# Fitting a minibinder to a Flavobacterium response regulator

The most distinctive residue at this site is the target's only tryptophan, which sits on a helix beside a patch of phenylalanines and leucines bordered by acidic loops. The target is a response regulator from Flavobacterium, and the binder is a 64-residue minibinder that meets it with helix 3, helix 4 and the loop between them.

Target sequence: MAVILEKTKILVYDKSGVFLRYFTKGISDCDFIAFSGTEGADFSLYDYNLILFVADNEINLNEFFKLLNSRVQILFASSLKNNPEDIEELKSWFDIKFININGTKKEVILQLRFHLNQYSKKRLNAQVYI

Starting binder sequence: MAEYYSVEFLESLSDEELEELLREIGPEGIEESLRKGKFVSSKRFFKVMKVMARVFRILARRAQ

A model of the two together, with the target as the first chain:
């Protein structure tokens, strides 16, 4: 019998809060927790399974690199122009999954669901092996 | 020695020049310099990440 996974805890960096609201309403089997950057001393990135970094305008490089250096997998949600060669180069050196936010909210949610399903499969497989 | 290098300057370096800078300040030094850009557009962010990818490519070659 496969072990039932606890809800995936996703730390969300979203300055506007708009996408956090959509994700929380659109995906009920995950816990989306806002990252403000002013968390107290008991805050630990070890408590989270994934980071969702929303870059719909400017990117705060200090916050981005802090989160990248945590080694928690990043789902990077942005309106960046998709240059396949450049994206593939970044994916080969960084553990980042990309979500394009230029589409409809439904399209963005579908992309997020795909990556969450892939993540859940990895967790389940890891729990099967000792 | 915290030196500041713009992403444009770092992009302009040959691989040999970037490797020499890496020997001086390390990948952490390059990252710190790039972070001094603070808030960046999506296009500039991509330039920053391409520099870091070049850094990791050079480091991977040296590790083999």
């Amino acid at each position: 019998m496969a072990v039932i996974l606890e809800k995936t805890k996703i730390l969300v960096y979203d300055k506007s809060g708009v996408f956090l609201r959509y994700f929380t309403k659109g995906i009920s089997d995950c816990d989306f927790i806002a990252f403000s950057g002013t968390e107290g001393a008991d805050f630990s990135l070890y408590d989270y399974n994934l980071i969702l970094f929303v870059a719909d305008n400017e990117i705060n490089l200090n916050e981005f690199f802090k989160l990248l250096n945590s080694r928690v997998q990043i789902l990077f949600a942005s309106s960046l122009k998709n240059n396949p060669e450049d994206i593939e180069e970044l994916k080969s050196w960084f553990d980042i999954k990309f979500i394009n936010i230029n589409g409809t909210k439904k399209e963005v949610i579908l992309q997020l669901r795909f990556h969450l399903n892939q993540y859940s499969k990895k967790r389940l497989n890891a729990q099967v092996y000792i | 020695m915290a030196e500041y290098y713009s992403v444009e300057f770092l992009e302009s370096l040959s691989d040999e020049e970037l490797e020499e800078l890496l020997r001086e300040i390390g990948p952490e030094g390059i990252e710190e310099s790039l972070r001094k850009g603070k808030f960046v557009s999506s296009k500039r962010f991509f330039k920053v990440m391409k520099v870091m990818a070049r850094v990791f490519r050079i480091l991977a070659r040296r590790a083999q």

All structures and outcomes here come from computational prediction and assessment of the interface, not from measurement. Each candidate makes substitutions in the best design so far and is compared with it.

## 1. Phe39His/Lys43Tyr

In the binder's loop, Phe39 rests against target Glu58 and Asn60, while Lys43 on helix 4 only grazes target Leu80. The candidate ranks about the same and is not kept. His39 gives up Glu58 but hydrogen-bonds to Asn60, possibly an even trade, and Tyr43 remains peripheral.

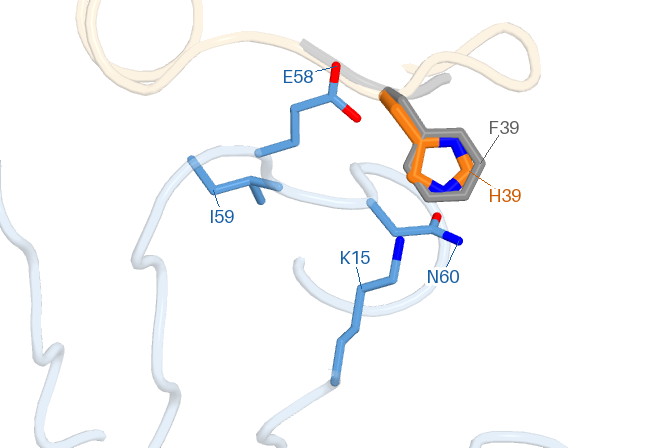
Phe39His near target Glu58, Ile59 and Asn60, with the old side chain gray, the new one orange and target residues blue. In every panel, a dashed line is a polar contact in that particular model; the text goes by what most predictions agree on, which may be fewer bonds.

## 2. Met52Ser

Met52, on binder helix 4, lies against target Phe65 and Phe94. The calculation disfavors this substitution. Serine hardly reaches either ring, so it probably leaves a gap over a hydrophobic surface that methionine covers.

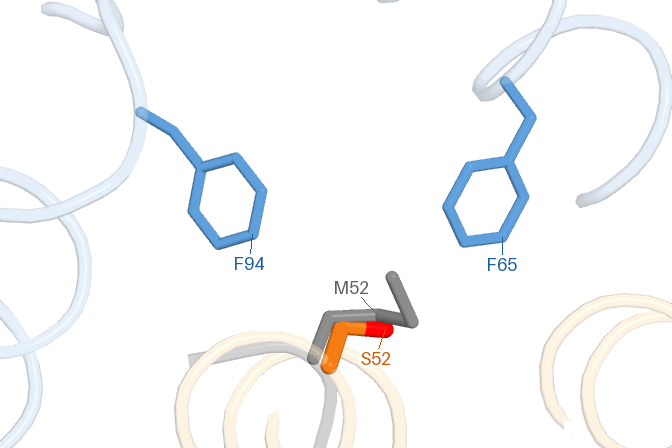
Met52Ser with target Phe65 and Phe94.

## 3. Phe46Tyr

Binder Phe46 contacts target Leu90 from helix 4. Adding a hydroxyl is computed to be unfavorable. Tyr46 keeps Leu90, reaches target Leu80 and hydrogen-bonds to target Asp86, while binder Met49 loses target Phe65. The contacts do not clearly explain the result, though desolvating the hydroxyl may cost more than its bond returns.

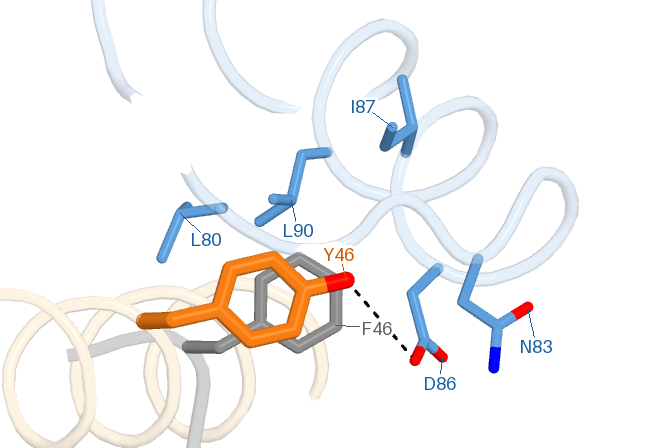
Phe46Tyr among target Leu80, Asp86 and Leu90.

## 4. Ala53Arg/Ala60Val

Both helix 4 alanines touch target Trp93, and Ala53 also meets target Glu89. The pair is computed to be roughly neutral and is set aside. Arg53 forms a salt bridge with Glu89, but binder Arg57 loses its own, and Val60 finds no lasting contact. Moving a salt bridge between arginines may add little.

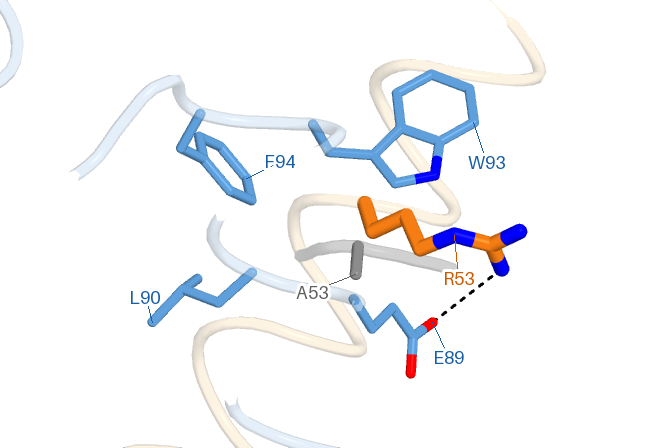
Ala53Arg beside target Glu89 and Trp93.

## 5. Glu31Tyr/Arg35Leu

On binder helix 3, Glu31 and Arg35 both lean on target Phe65, and they hydrogen-bond to target Asn69 and Asn62, respectively. This candidate ranks lower. Leu35 contacts target Leu61 and Phe65, but Tyr31 only brushes Phe65 and both hydrogen bonds disappear. This edge of the site may prefer polar partners.

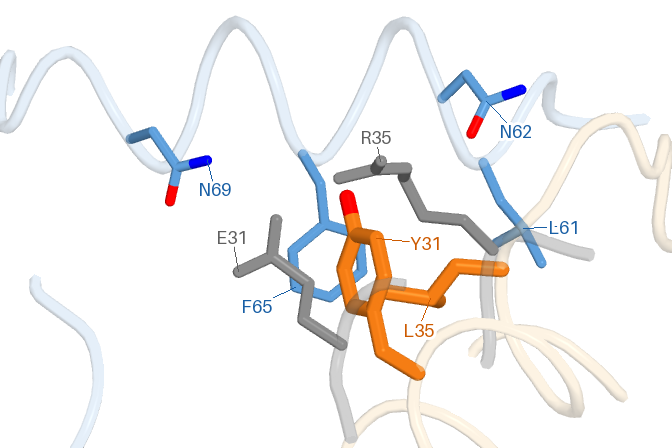
Glu31Tyr/Arg35Leu with target Leu61, Asn62, Phe65 and Asn69.

## 6. Glu31Leu/Phe45Asn

Binder Glu31 touches target Phe65 and Asn69, and Phe45 on helix 4 nestles among target Ile59, Leu61, Phe64 and Phe76. The calculation strongly disfavors the pair and cannot place the binder reliably. A small polar amide in that hydrophobic cluster is a likely cause, although Glu31Leu may contribute.

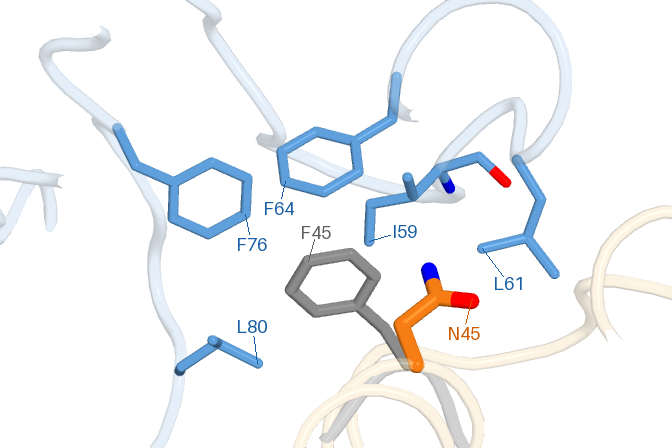
Phe45Asn laid onto the earlier design's pose, with target Ile59, Leu61, Phe64 and Phe76.

## 7. Lys50Tyr

From binder helix 4, Lys50 makes a salt bridge with target Asp86. The tyrosine variant ranks lower. Tyr50 hydrogen-bonds to the Asp86 backbone and touches target Leu90, while binder Met49 loses target Phe65. The new contacts apparently fail to replace a positive charge beside the acidic loop.

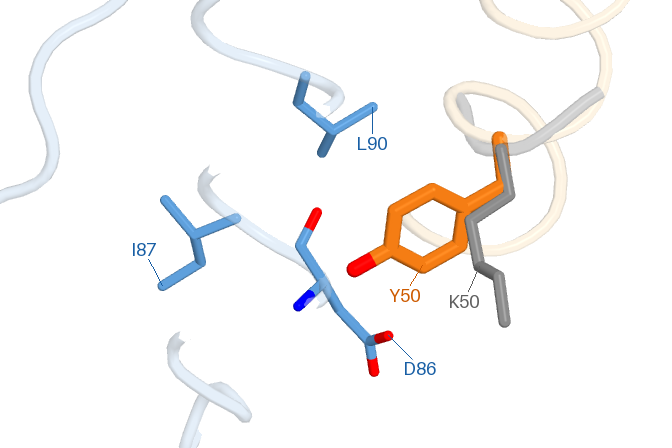
Lys50Tyr near target Asp86, Ile87 and Leu90.

## 8. Phe46Val/Ala53Tyr

Along binder helix 4, Phe46 meets target Leu90, and Ala53 sits against target Glu89 and Trp93. Together the substitutions are computed to be highly unfavorable, and no dependable binding arrangement emerges. Valine may leave a cavity or strain the helix, and tyrosine may crowd Trp93, but the effects cannot be separated.

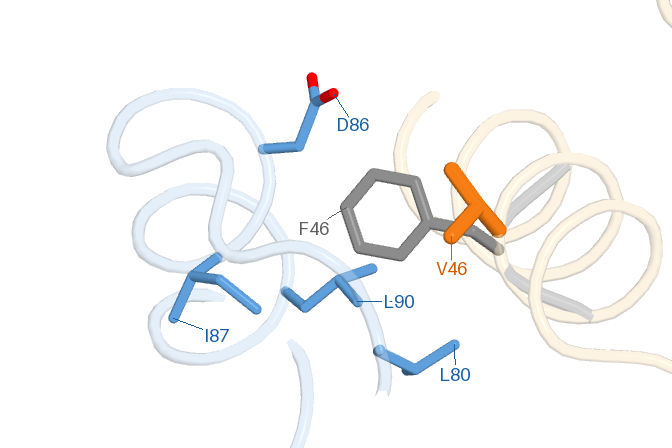
Phe46Val laid onto the earlier design's pose, with target Leu80, Asp86 and Leu90.

## 9. Ser41Gly/Arg57Asp

Ser41, in the binder's loop, scarcely contacts target Ile59. Arg57 on helix 4 pairs with target Glu89 and lies along target Trp93. The candidate ranks far lower, with its position on the target uncertain. Aspartate could repel Glu89, and glycine could loosen the loop.

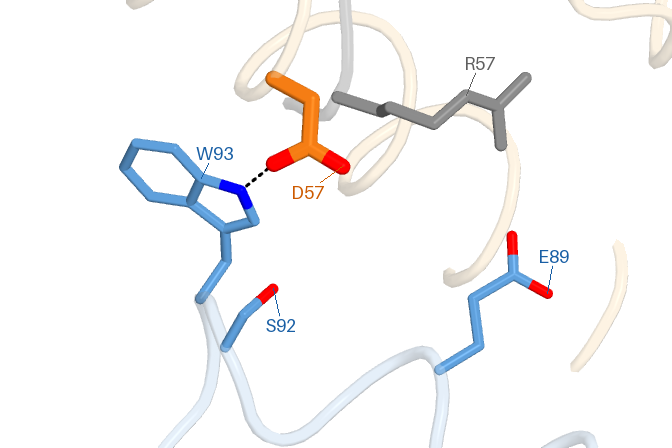
Arg57Asp with target Glu89, Ser92 and Trp93.

## 10. Ser41Val

Here binder Ser41, with its glancing contact to target Ile59, changes alone. The substitution is strongly disfavored, and again no trustworthy complex forms in the model. Contacts do not account for this. Serine just before a helix often caps it through its hydroxyl, which both valine and glycine lack, so Ser41 may support the binder's own shape.

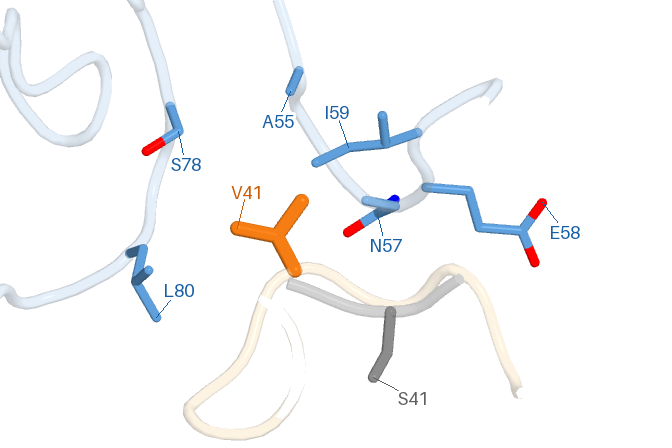
Ser41Val near target Asn57, Glu58 and Ile59.

## 11. Ser42Phe

Ser42, at the start of binder helix 4, touches only target Leu80. Phenylalanine is computed to be favorable, and this becomes the best design so far. The ring keeps Leu80 and adds target Ala55, Asp56, Asn57, Ile59, Phe76 and Ser78, probably filling a recess that serine leaves empty. The gain comes even though binder Arg57 loses its salt bridge to target Glu89.

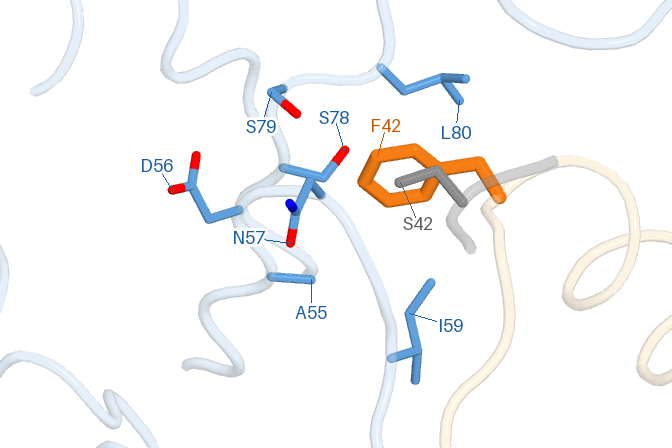
Ser42Phe among target Ala55, Asp56, Asn57, Ile59, Ser78 and Leu80.

## 12. Arg35Lys/Phe56Arg

Binder Arg35 now contacts only target Phe65, and Phe56 on helix 4 meets target Trp93 and Phe94. The calculation favors the pair, and both are carried forward. Lys35 stays on Phe65, while Arg56 retains both aromatic neighbors and hydrogen-bonds to the Trp93 backbone. Arginine's long stem and polar tip plausibly suit this helix end, though neither substitution is tested alone.

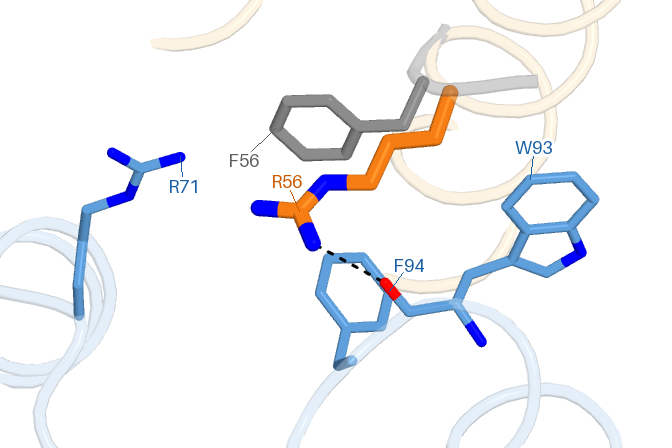
Phe56Arg with target Arg71, Trp93 and Phe94.

## 13. Phe45Ile/Arg57Ile

Binder Phe45 occupies the cluster of target Ile59, Leu61, Phe64 and Phe76, and Arg57 rests on target Trp93. This candidate ranks far lower. Ile57 still touches Trp93, but Ile45 misses Leu61, and binder Phe42 loses target Asn57 and Ile59. The cluster may need a ring's size and shape as well as hydrophobicity, although losing the arginine could also matter.

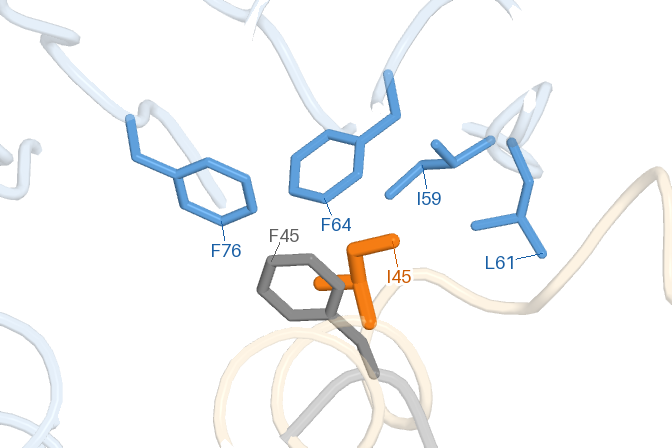
Phe45Ile among target Ile59, Leu61, Phe64 and Phe76.

## 14. Met52Leu/Arg57Leu

On binder helix 4, Met52 spans target Phe65 and Phe94, and Arg57 flanks target Trp93. The two leucines are computed to be unfavorable. Leu52 keeps only Phe94, Leu57 has no consistent partner, and binder Lys50 loses its salt bridge to target Asp86. As with Met52Ser, shorter reach may be part of the problem.

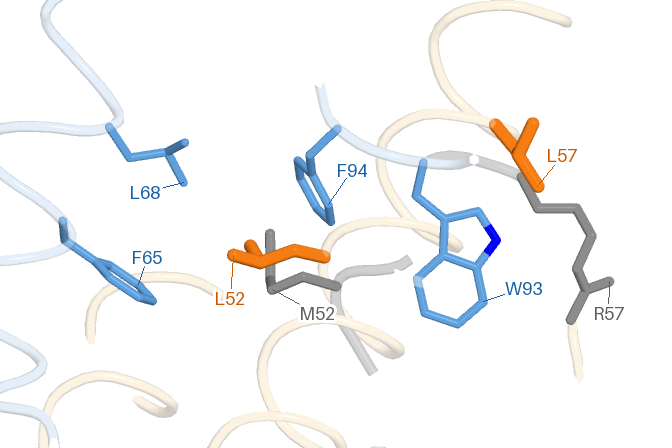
Met52Leu/Arg57Leu with target Phe65, Trp93 and Phe94.

## 15. Phe39Ile/Val40Glu

In the binder's loop, Phe39 covers target Glu58 and Asn60, while Val40 touches target Leu61 and shares a backbone hydrogen bond with target Ile59. The calculation disfavors the pair. The binder shifts, Ile39 takes over the bond to Ile59, and binder Lys38 loses its backbone bond to Leu61. Glu40 ends up near Glu58, so charge repulsion and disturbed backbone pairing may both contribute.

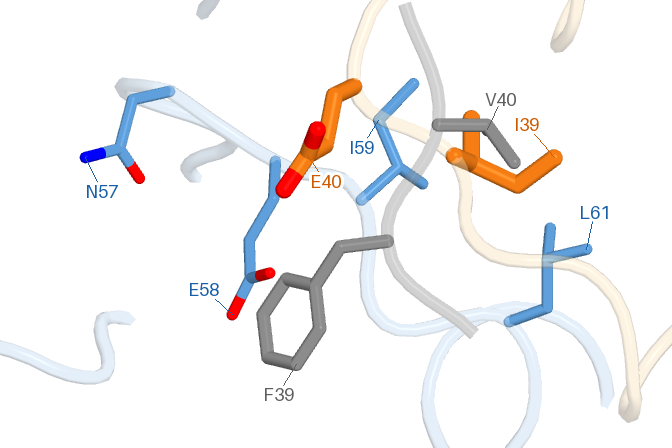
Phe39Ile/Val40Glu with the old binder laid onto the new pose, near target Glu58, Ile59 and Leu61.

## 16. Val40Ile/Phe42Ser

Binder Val40 engages target Ile59 and Leu61, while Phe42 fills the recess around target Ala55, Phe76 and Leu80. The result ranks far lower. Ile40 preserves valine's contacts, but Ser42 only skims the recess. Together with candidate 11, this points to the missing ring as the main cause.

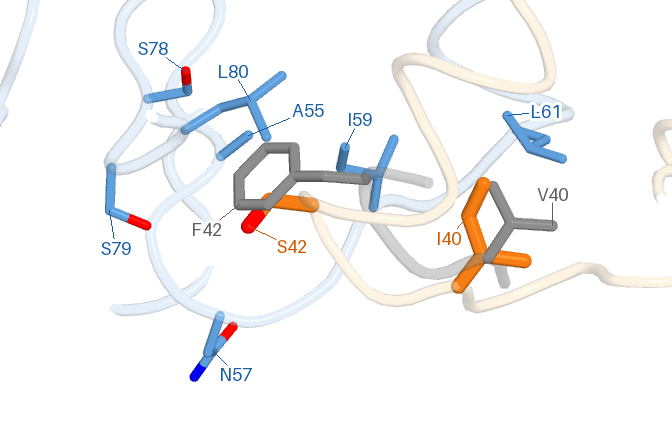
Val40Ile/Phe42Ser near target Ala55, Ile59, Leu61 and Leu80.

## 17. Arg57Ile/Ala60Gln

Toward the end of binder helix 4, Arg57 and Ala60 both contact target Trp93. Replacing them is computed to be unfavorable. Neither new side chain holds a steady contact, and binder Arg56 no longer lies against the tryptophan. Uncovering that large ring is the likely cost.

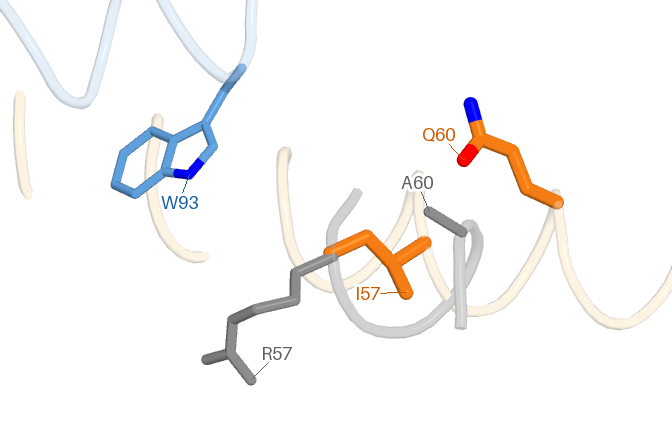
Arg57Ile/Ala60Gln beside target Trp93.

## 18. Gly37Leu/Lys38Gly

Gly37 ends binder helix 3 and hardly reaches target Leu61, while Lys38 in the loop hydrogen-bonds to that leucine, backbone to backbone. The pair is favored and joins the best design so far. Leu37 now lies against Leu61, and Gly38 keeps the hydrogen bond, which needs no side chain. Added hydrophobic cover, an easier turn at glycine, or both could explain the gain.

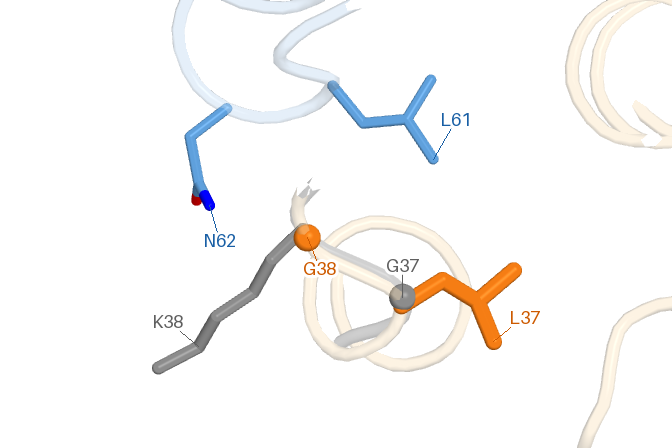
Gly37Leu/Lys38Gly with target Leu61 and Asn62.

## 19. Leu34Val/Phe42Met

Leu34 on binder helix 3 touches target Phe65, and Phe42 sits in the recess lined by target Ile59, Phe76 and their neighbors. The ranking is essentially unchanged, so the pair is not adopted. Val34 keeps Phe65, Met42 retains only Ile59 and Phe76, and binder Met49 regains Phe65. Hydrophobic bulk at position 42 may matter more than breadth of contact, though the other changes could be compensating.

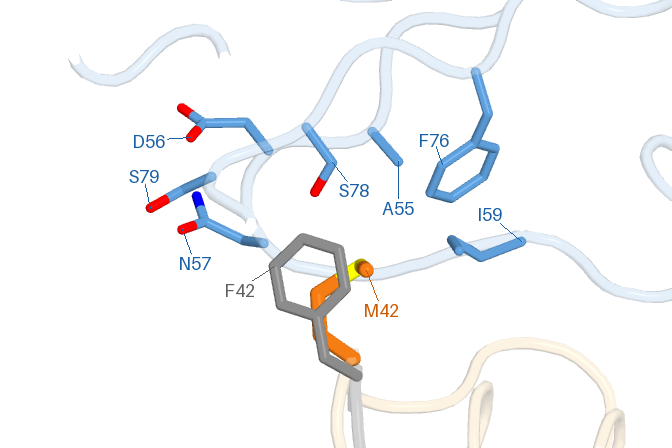
Phe42Met among target Ala55, Ile59, Phe76 and Ser78.

## What this target wants from a binder

The best design overall is candidate 18, which carries Arg35Lys/Gly37Leu/Lys38Gly/Ser42Phe/Phe56Arg. It ranks far higher than the start, and its interface is predicted with confidence.

Final binder sequence: MAEYYSVEFLESLSDEELEELLREIGPEGIEESLKKLGFVSFKRFFKVMKVMARVRRILARRAQ

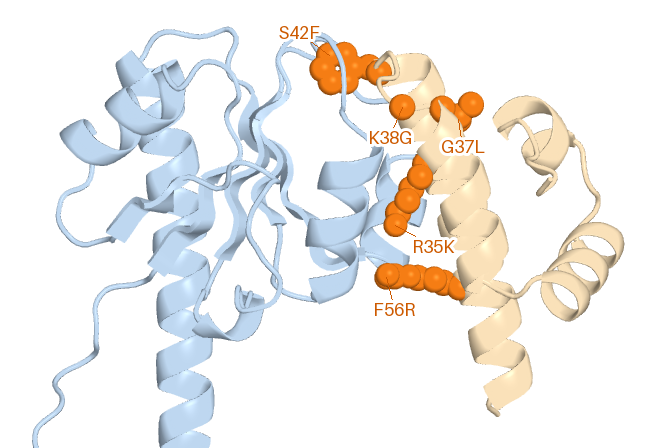
The final complex, with the target pale blue, the binder pale orange and side chains that differ from the start as orange spheres.

The predictions favor a hydrophobic face along binder helix 4. The clearest lesson is to fill the recess by target Ile59 and Phe76 from position 42, with phenylalanine or perhaps methionine. Binder Phe45 and Phe46 continue that face, and Met49 and Met52 reach the target's helical phenylalanines. Every candidate that shrinks position 45, 46 or 52 ranks lower, though most carry a second substitution.

In the binder's loop, the favored designs keep backbone hydrogen bonds from positions 38 and 40 to target Leu61 and Ile59. They also retain Ser41, and the best has Leu37 followed by Gly38.

Around the rim, the predictions favor long, charged binder side chains: Glu31 by target Asn69, Lys50 by target Asp86, and Arg56 and Arg57 against target Trp93. Arg56 is accommodated even with the like charge of target Arg71 nearby.

The changes to avoid, as far as the calculations show, are small polar residues in the hydrophobic center, acidic residues facing target Glu58 or Glu89, and substitutions that uncover Trp93. An added hydrogen bond is not enough to justify a substitution, since tyrosines at binder positions 46 and 50 each make one and still rank lower.